# Reshaping a nanobody against a core-binding domain protein

The target was a bacterial core-binding (CB) domain-containing protein.

Target sequence: MSPTELERYHRLYELHLTNLTLQGKRPATIDAYSRAVRRISEFFDRSPDTLSTTDLKNFFASLISTHSWSTVKLDRSGLQFFYCHTLNY

Starting nanobody, numbered sequentially rather than by an antibody scheme: QVQLQESGGGLVQPGGSLRLSCAASGDTSSLYFMGWYRQSPGKQRELVATILSTLGKAHVYSVKGRFTISRENAKNAWYLQMNSLKPEDTGVYYCHAYLVLGRESWGQGTQVTVSS

Here is the predicted structure of the unmutated complex.
Amino acid sequence: MSPTELERYHRLYELHLTNLTLQGKRPATIDAYSRAVRRISEFFDRSPDTLSTTDLKNFFASLISTHSWSTVKLDRSGLQFFYCHTLNY
Amino acid sequence: QVQLQESGGGLVQPGGSLRLSCAASGDTSSLYFMGWYRQSPGKQRELVATILSTLGKAHVYSVKGRFTISRENAKNAWYLQMNSLKPEDTGVYYCHAYLVLGRESWGQGTQVTVSS
Repeated sequence: MSPTELERYHRLYELHLTNLTLQGKRPATIDAYSRAVRRISEFFDRSPDTLSTTDLKNFFASLISTHSWSTVKLDRSGLQFFYCHTLNY
Repeated sequence: QVQLQESGGGLVQPGGSLRLSCAASGDTSSLYFMGWYRQSPGKQRELVATILSTLGKAHVYSVKGRFTISRENAKNAWYLQMNSLKPEDTGVYYCHAYLVLGRESWGQGTQVTVSS
């Protein structure tokens, strides 16, 4: 990840945390939804705003094979929140 | 809270080597992203190297091929190996960590001087 992309990622990550707090999410939900964003960013070594629909499908295919259904559901919810509220998709 | 302490700076001849160390204390389970910045006299602080994840993926910027970042298995220390040092590498080197809660932690800085 380039320095410029990394800076953008950190700003989006902080905005994600702010949006979760402003919507009154519980601490456990904030933790899970923030972890979702970290996990996908680490998986690709990219900021999540740069990912395609194909990238997301590949991520979840891998996640299903390596993690519990509860984790998959939480990551899906956390990423949906991020894309909807932080990226306005 | 996380506190960071640098060590390993000093005076070295051109072409020499130094190994900087960063030790983290406190709530080290919150560390997400670790790295090194440097500030040369009269210049802005610049990113030198990072480890982006617990998987140990590393990036080195602008000094590629001369510097290497690594992390101790205990996850509480990371290192900057600096080889083939040049006078332009002179500056204050800061260890840095980004925390899972979006906060940053900085070391106090260690002086590196490369002089013939």

Nothing here rests on measurement; every structure and every outcome was predicted.

## CDR1 and CDR2 around the target's Glu42

We began with L52D, in the nanobody's CDR2, where Leu52 only grazed the target's Glu42 and Asp45. The variant scored far below the starting design and had no reliable binding pose. A carboxylate next to two acidic side chains was probably repelled.

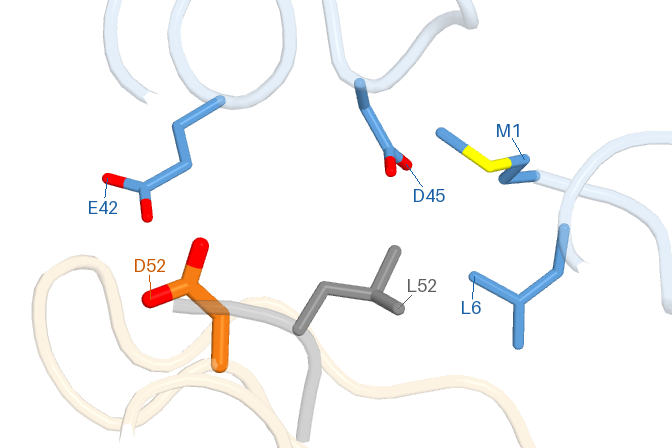
L52D laid onto the earlier pose near target Met1, Leu6, Glu42 and Asp45, with the old side chain gray, the new one orange and target residues blue. Dashes in these pictures mark polar contacts in a single prediction; the text goes by what most predictions agree on, which may be fewer bonds.

Next came Y32I/G102T. In CDR1, Tyr32 hydrogen-bonded to the target's Tyr9 and lay against Tyr9, Arg38 and Glu42, while Gly102 in CDR3 brushed the target's Tyr13, Glu14 and Leu17. Predicted affinity was much lower, and the binder could not be placed with confidence. Losing the tyrosine's ring and hydroxyl was a plausible cause, although the glycine replacement may have contributed.

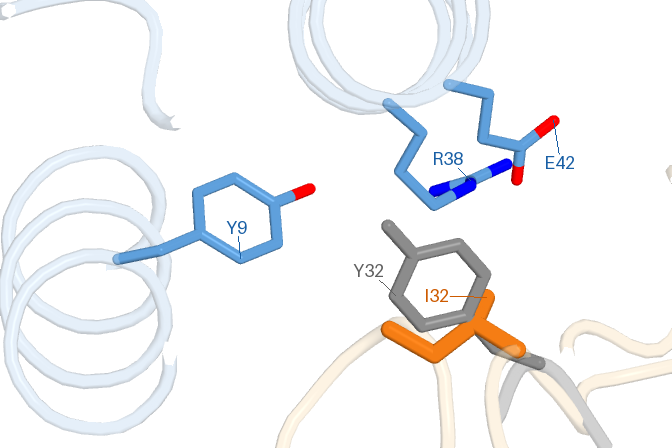
Y32I laid onto the earlier pose, with target Tyr9, Arg38 and Glu42.

Y32S/G102L replaced the same two residues, this time with a small polar side chain facing the target's Tyr9 and a leucine in CDR3. The pair was computed to be strongly unfavorable, again without a dependable pose. Serine kept a hydroxyl, but presumably could not reach as far as tyrosine.

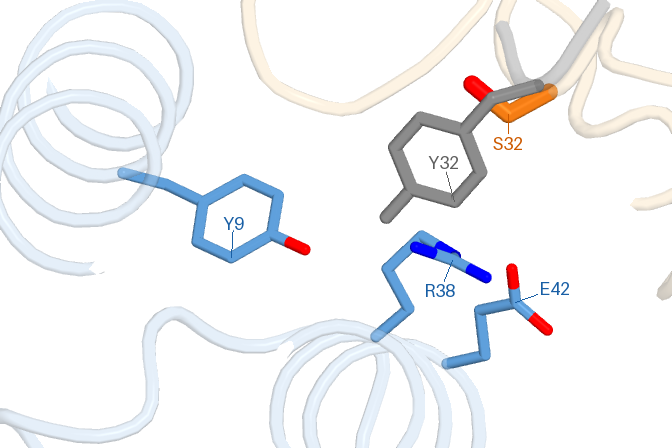
Y32S overlaid on the earlier pose beside target Tyr9, Arg38 and Glu42.

Back in CDR2, S53I changed a serine that made glancing contact with the target's Glu42. This was a much poorer predicted binder, with no trustworthy placement. A branched hydrocarbon may have crowded the glutamate or screened it from water.

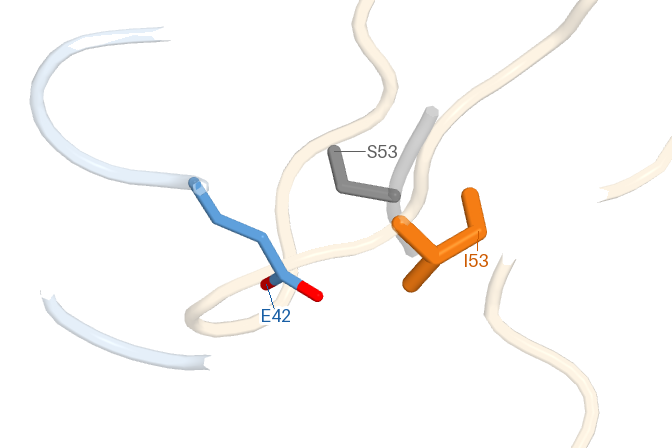
S53I overlaid on the earlier pose beside target Glu42.

What about position 32 alone? Y32K put lysine in place of the ring that rested on the target's Tyr9, Arg38 and Glu42. It scored far below the starting design, and its pose was uncertain. Lysine might have paired with Glu42, but it also brought positive charge toward Arg38 and likely made a poor substitute for a flat aromatic surface.

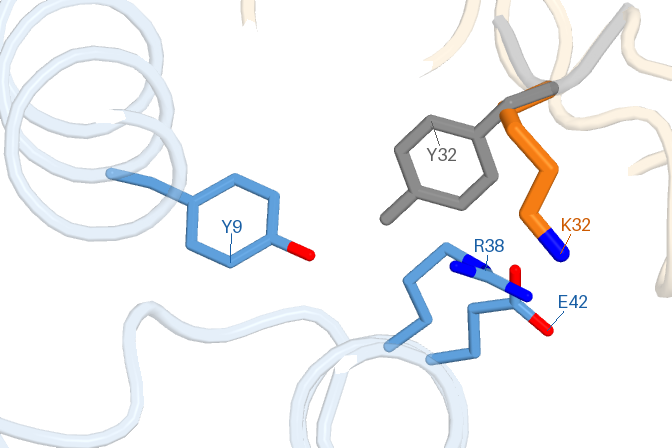
Y32K superimposed on the earlier pose, with target Tyr9, Arg38 and Glu42.

Y32R/G102F offered that same patch an arginine, and put phenylalanine at the binder's lightly engaged Gly102. The combination was predicted to be very harmful, and no convincing complex emerged. Arginine may have shared lysine's difficulty, though the bulky second replacement clouded the reading. The starting nanobody remained the best design so far.

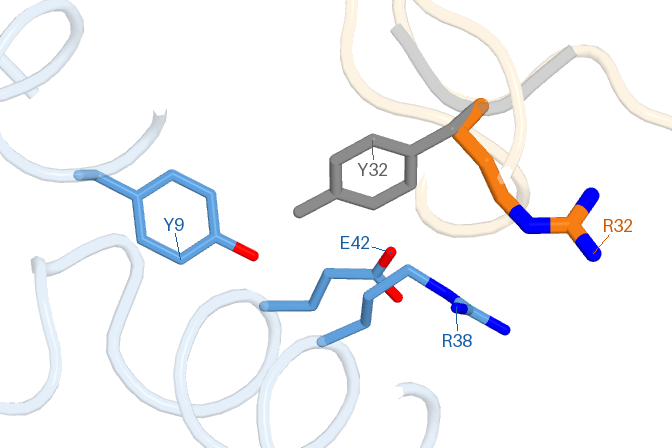
Y32R superimposed on the earlier pose, with target Tyr9, Arg38 and Glu42.

## CDR3 and CDR1 along the target's His10 and Tyr13

Y98F removed a hydroxyl from CDR3, where Tyr98 lay against the target's His10 and Glu14 and hydrogen-bonded to the glutamate. The variant scored above the starting design and became the best design so far. Phe98 gave up the hydrogen bond, but kept both neighbors and also met the target's Tyr13. Perhaps that bond had hardly repaid the cost of stripping water from its partners, and the bare ring could settle more snugly.

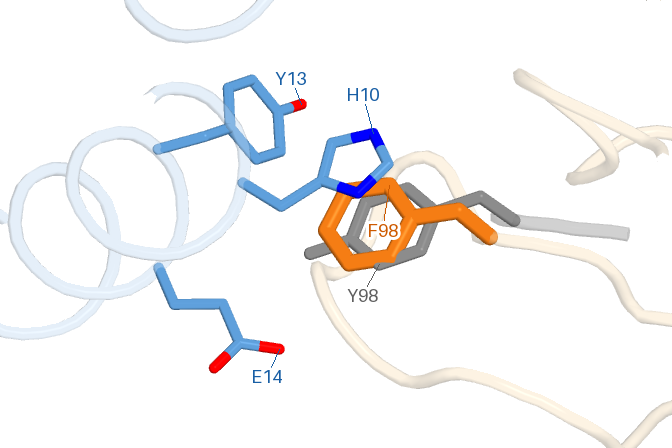
Y98F with target His10, Tyr13 and Glu14.

With Phe98 carried forward, we came to V100R/G102S. The binder's Val100 touched the target's Arg38 and hydrogen-bonded through its backbone to Tyr13, which Gly102 also skimmed. Predicted affinity was far lower, with no reliable pose. Repulsion from Arg38 or a loop constrained by losing glycine were possibilities, but this pair could not separate them.

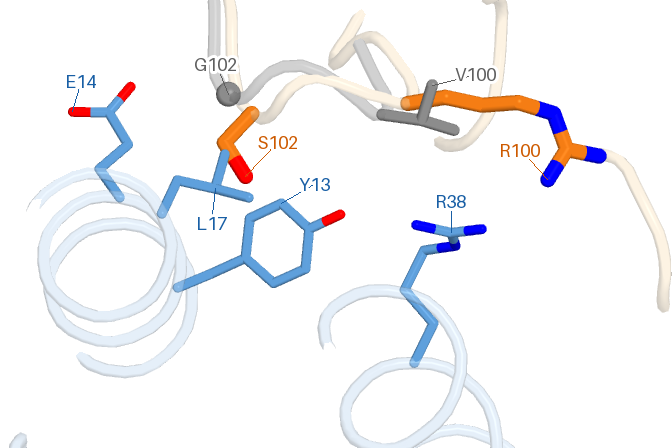
V100R/G102S laid onto the earlier pose, with target Tyr13, Glu14, Leu17 and Arg38.

V100D placed the opposite charge where the valine met the target's Arg38. It was computed to be strongly unfavorable. One might have pictured a salt bridge, but no credible pose supported one. Aspartate may have been too short to pair well while giving up valine's nonpolar contact.

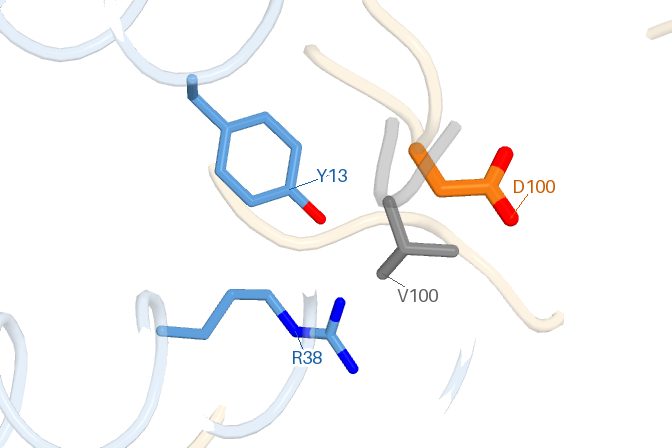
V100D laid onto the earlier pose, with target Tyr13 and Arg38.

Y32L/G102S exchanged the tyrosine contacting the target's Tyr9 and Arg38 for leucine, and the peripheral CDR3 glycine for serine. It scored far below the best design so far and could not be positioned confidently. Leucine was unable to hydrogen-bond to Tyr9, which likely mattered, although Ser102 was again a suspect.

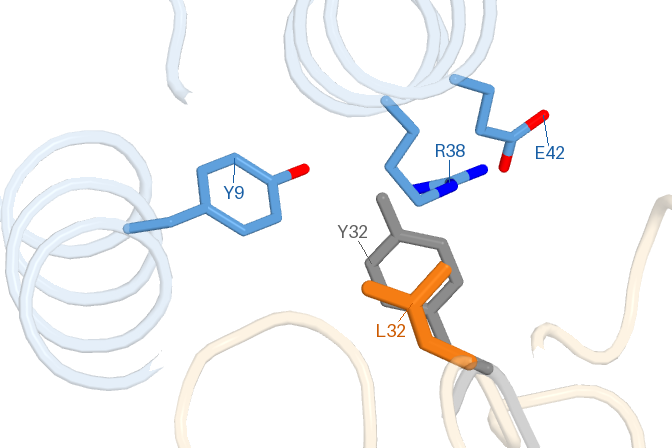
Y32L overlaid on the earlier pose beside target Tyr9, Arg38 and Glu42.

Then came F33T/V100R. At this stage the binder's Phe33 leaned on the target's Leu6, and Val100 still met the target's Tyr13 and Arg38. This was a much better predicted binder, and both replacements joined Phe98 in the best design so far.

Thr33 kept the Leu6 contact, and both touched and hydrogen-bonded to the target's His10. Arg100 retained the backbone bond to Tyr13 and lay against Arg38 despite their like charges. Elsewhere, the binder's Glu104 gained a salt bridge to the target's Arg11, while also approaching the negative Glu14. The smaller, polar threonine may have let the loops seat more closely, but neither replacement was tested alone. Arginine at 100 was evidently acceptable in this company.

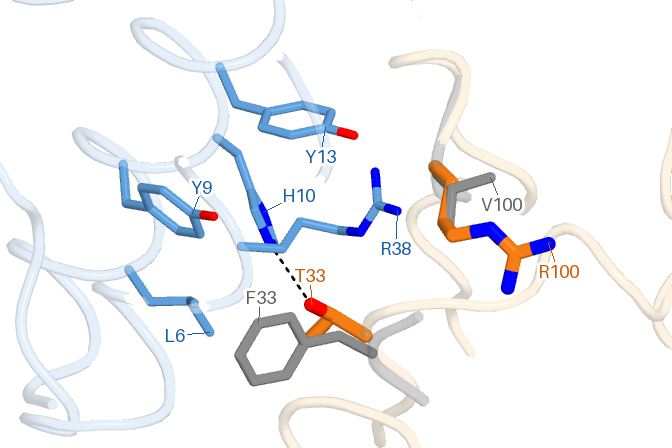
F33T/V100R with target Leu6, Tyr9, His10, Tyr13 and Arg38.

## Binder position 98 and the rim of the interface

F98Y/G102R restored the hydroxyl to the ring resting on the target's His10, Tyr13 and Glu14, and put arginine at the glycine near the target's Leu17. The pair was predicted to be very harmful. The binder shifted: Tyr98 held only His10, Arg102 found no lasting partner, and Glu104 lost its bridge to the target's Arg11. Either replacement could have unseated CDR3.

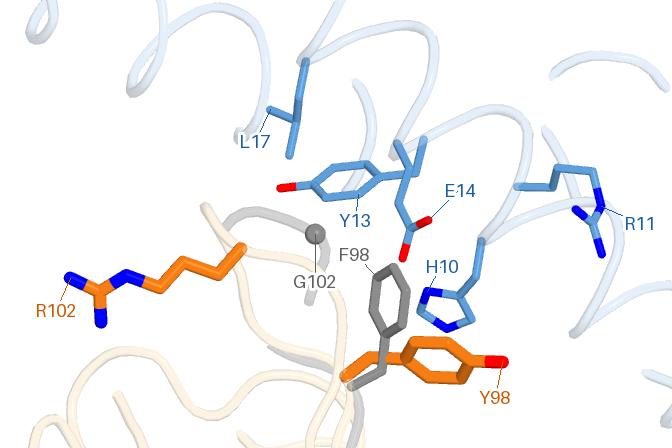
F98Y/G102R with target His10, Arg11, Tyr13, Glu14 and Leu17.

F98L, on its own, traded that ring for a branched aliphatic side chain. Predicted affinity was much lower. Leu98 reached the target's His10 but no longer Tyr13 or Glu14. The binder's Tyr32 picked up contact with Tyr13, while its His59 lost a hydrogen bond to the backbone of the target's Met1. Hydrophobicity alone seemed insufficient, and a broad ring was apparently needed to span this stretch of helix.

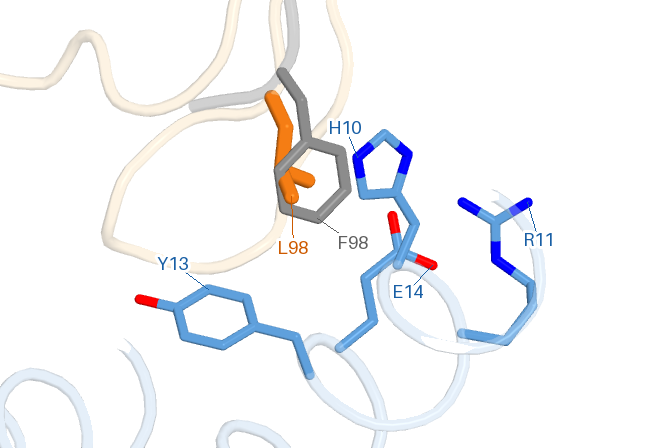
F98L with target His10, Arg11, Tyr13 and Glu14.

Y32I/F98Y altered two aromatic contacts together, one with the target's Tyr9 and Arg38, the other with His10, Tyr13 and Glu14. It scored far below the best design so far and yielded no dependable pose. Given the earlier variants at these positions, both replacements probably carried a cost.

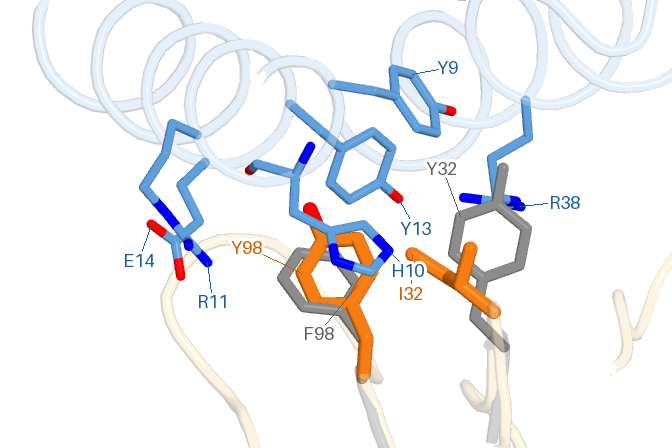
Y32I/F98Y laid onto the earlier pose, with target Tyr9, His10, Arg11, Tyr13, Glu14 and Arg38.

L55M/F98L combined leucine at the helix-facing position 98 with a change in CDR2, where Leu55 just reached the target's Glu42. This was a far poorer predicted binder. Met55 only brushed the target's Arg39 and Glu42, and Leu98 touched His10 and Glu14 but missed Tyr13. The binder's His59 lost its bond to the target's Met1, and Lys57 its contact with the target's Asp45. Methionine apparently could not make up for the missing ring.

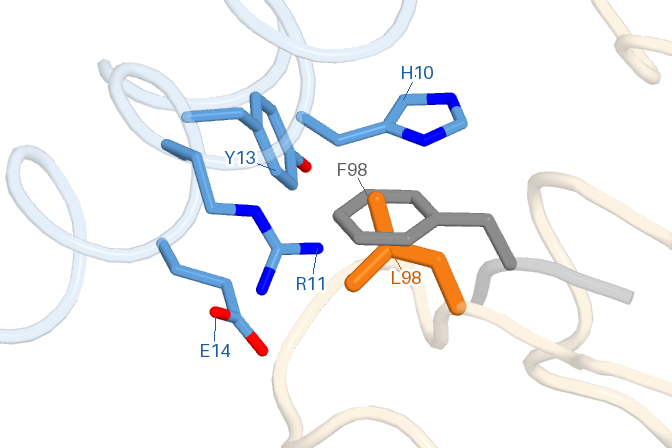
F98L in this variant, with target His10, Arg11, Tyr13 and Glu14.

Farther along CDR3, L101F/E104D enlarged a leucine that grazed the target's Leu17 and shortened the glutamate bridging to Arg11. The result was computed to be strongly unfavorable. In a shifted pose, Phe101 lay loosely by the target's Met1, Leu6 and Asp45, and Asp104 formed a salt bridge with Arg38 instead. The binder's Arg100 and Lys57 lost their respective contacts with Arg38 and Asp45. The new ion pair seemingly did not repay that rearrangement.

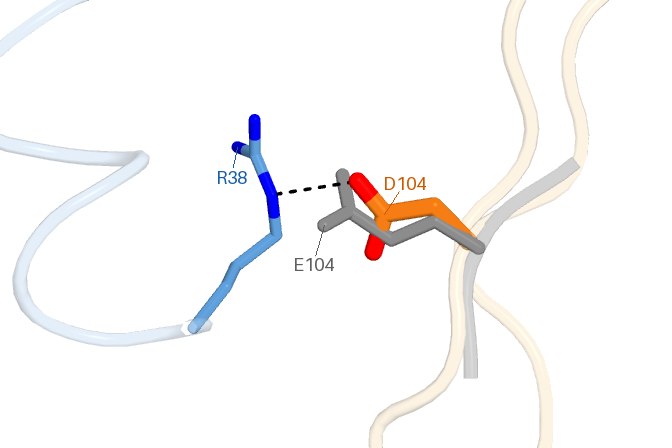
E104D beside target Arg38, with the old binder laid onto the new pose.

L55I/F98I put isoleucine both at the light contact with the target's Glu42 and in place of the ring spanning His10, Tyr13 and Glu14. Predicted affinity was far lower. Ile55 sat more firmly against Glu42, but Ile98 kept only His10. Although the binder's Tyr32 gained Tyr13, its His59 lost the bond to Met1 and its Glu104 the bridge to Arg11. The resemblance to F98L pointed toward the lost ring.

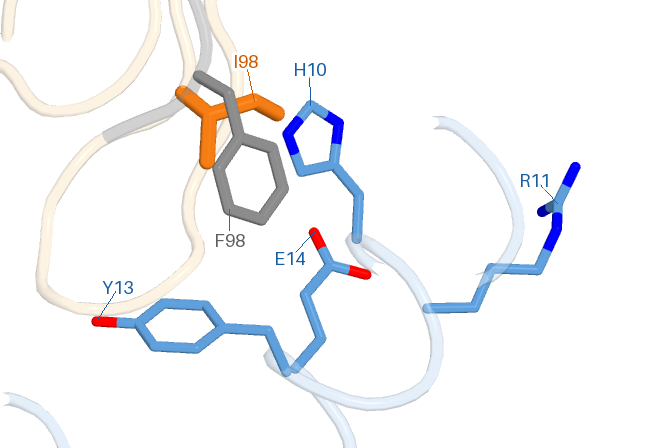
F98I with target His10, Arg11, Tyr13 and Glu14.

## Around the target's Tyr9 and Arg38

Y32I/R100I changed two binder residues touching the target's Arg38: the tyrosine bonded to Tyr9 and the arginine whose backbone bonded to Tyr13. It scored below the best design so far, though the drop was milder than for other variants at 32. Ile32 contacted Tyr13 and Arg38 but lost Tyr9, while Ile100 preserved the backbone bond and the Arg38 contact without the like charge. That relief may have partly offset the loss of tyrosine.

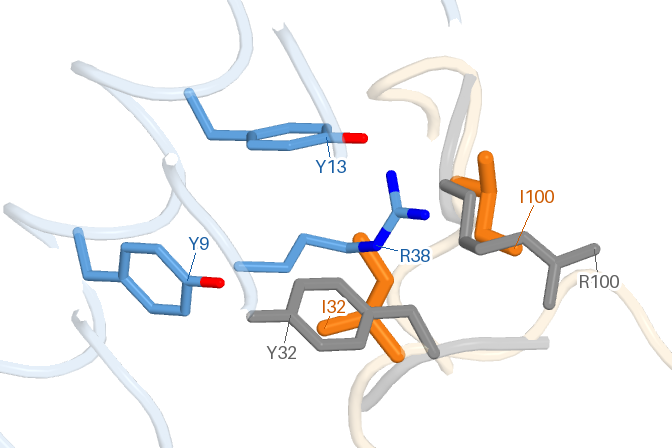
Y32I/R100I with target Tyr9, Tyr13 and Arg38.

Y32L/T33I made aliphatic the two CDR1 neighbors that hydrogen-bonded to the target's Tyr9 and His10. It was predicted to be very harmful, leaving no reliable placement. Neither new side chain could form those bonds, which probably deprived the loop of its anchoring.

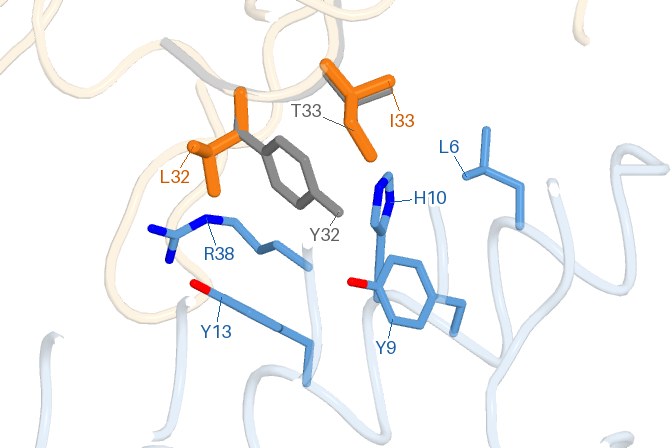
Y32L/T33I laid onto the earlier pose, with target Leu6, Tyr9, His10, Tyr13 and Arg38.

## The interface as a whole

The best design overall carried F33T/Y98F/V100R. It scored far above the starting nanobody, and its interface was predicted with confidence.

Final sequence: QVQLQESGGGLVQPGGSLRLSCAASGDTSSLYTMGWYRQSPGKQRELVATILSTLGKAHVYSVKGRFTISRENAKNAWYLQMNSLKPEDTGVYYCHAFLRLGRESWGQGTQVTVSS

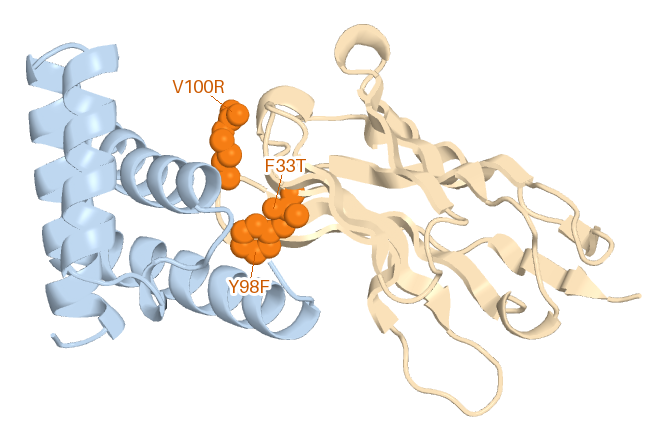
The whole final complex, with the target pale blue, the binder pale orange and side chains that differ from the start as orange spheres.

So what did this target want? The predictions favored two aromatic anchors on the binder: tyrosine at 32, bonding to the target's Tyr9 and lying against Arg38, and phenylalanine at 98, covering His10, Tyr13 and Glu14. They also favored a small hydrogen-bonding threonine at 33, facing His10, together with arginine at 100, where valine and isoleucine could likewise contact Arg38.

Around that center, the preferred pose paired the binder's Glu104 with the target's Arg11, Ser53 with Glu42, and Lys57 and His59 with Asp45. The binder's His59 and Tyr61 held the backbone of the target's Met1, while its Leu47 and Thr50 rested on Pro3 and Leu6.

The predictions argued against aspartate at 52 or 100, isoleucine at 53, and removing either aromatic anchor. They also favored keeping Gly102, although it was never replaced alone. Above all, they rewarded side chains that fitted this helical surface, which charge matching alone did not ensure.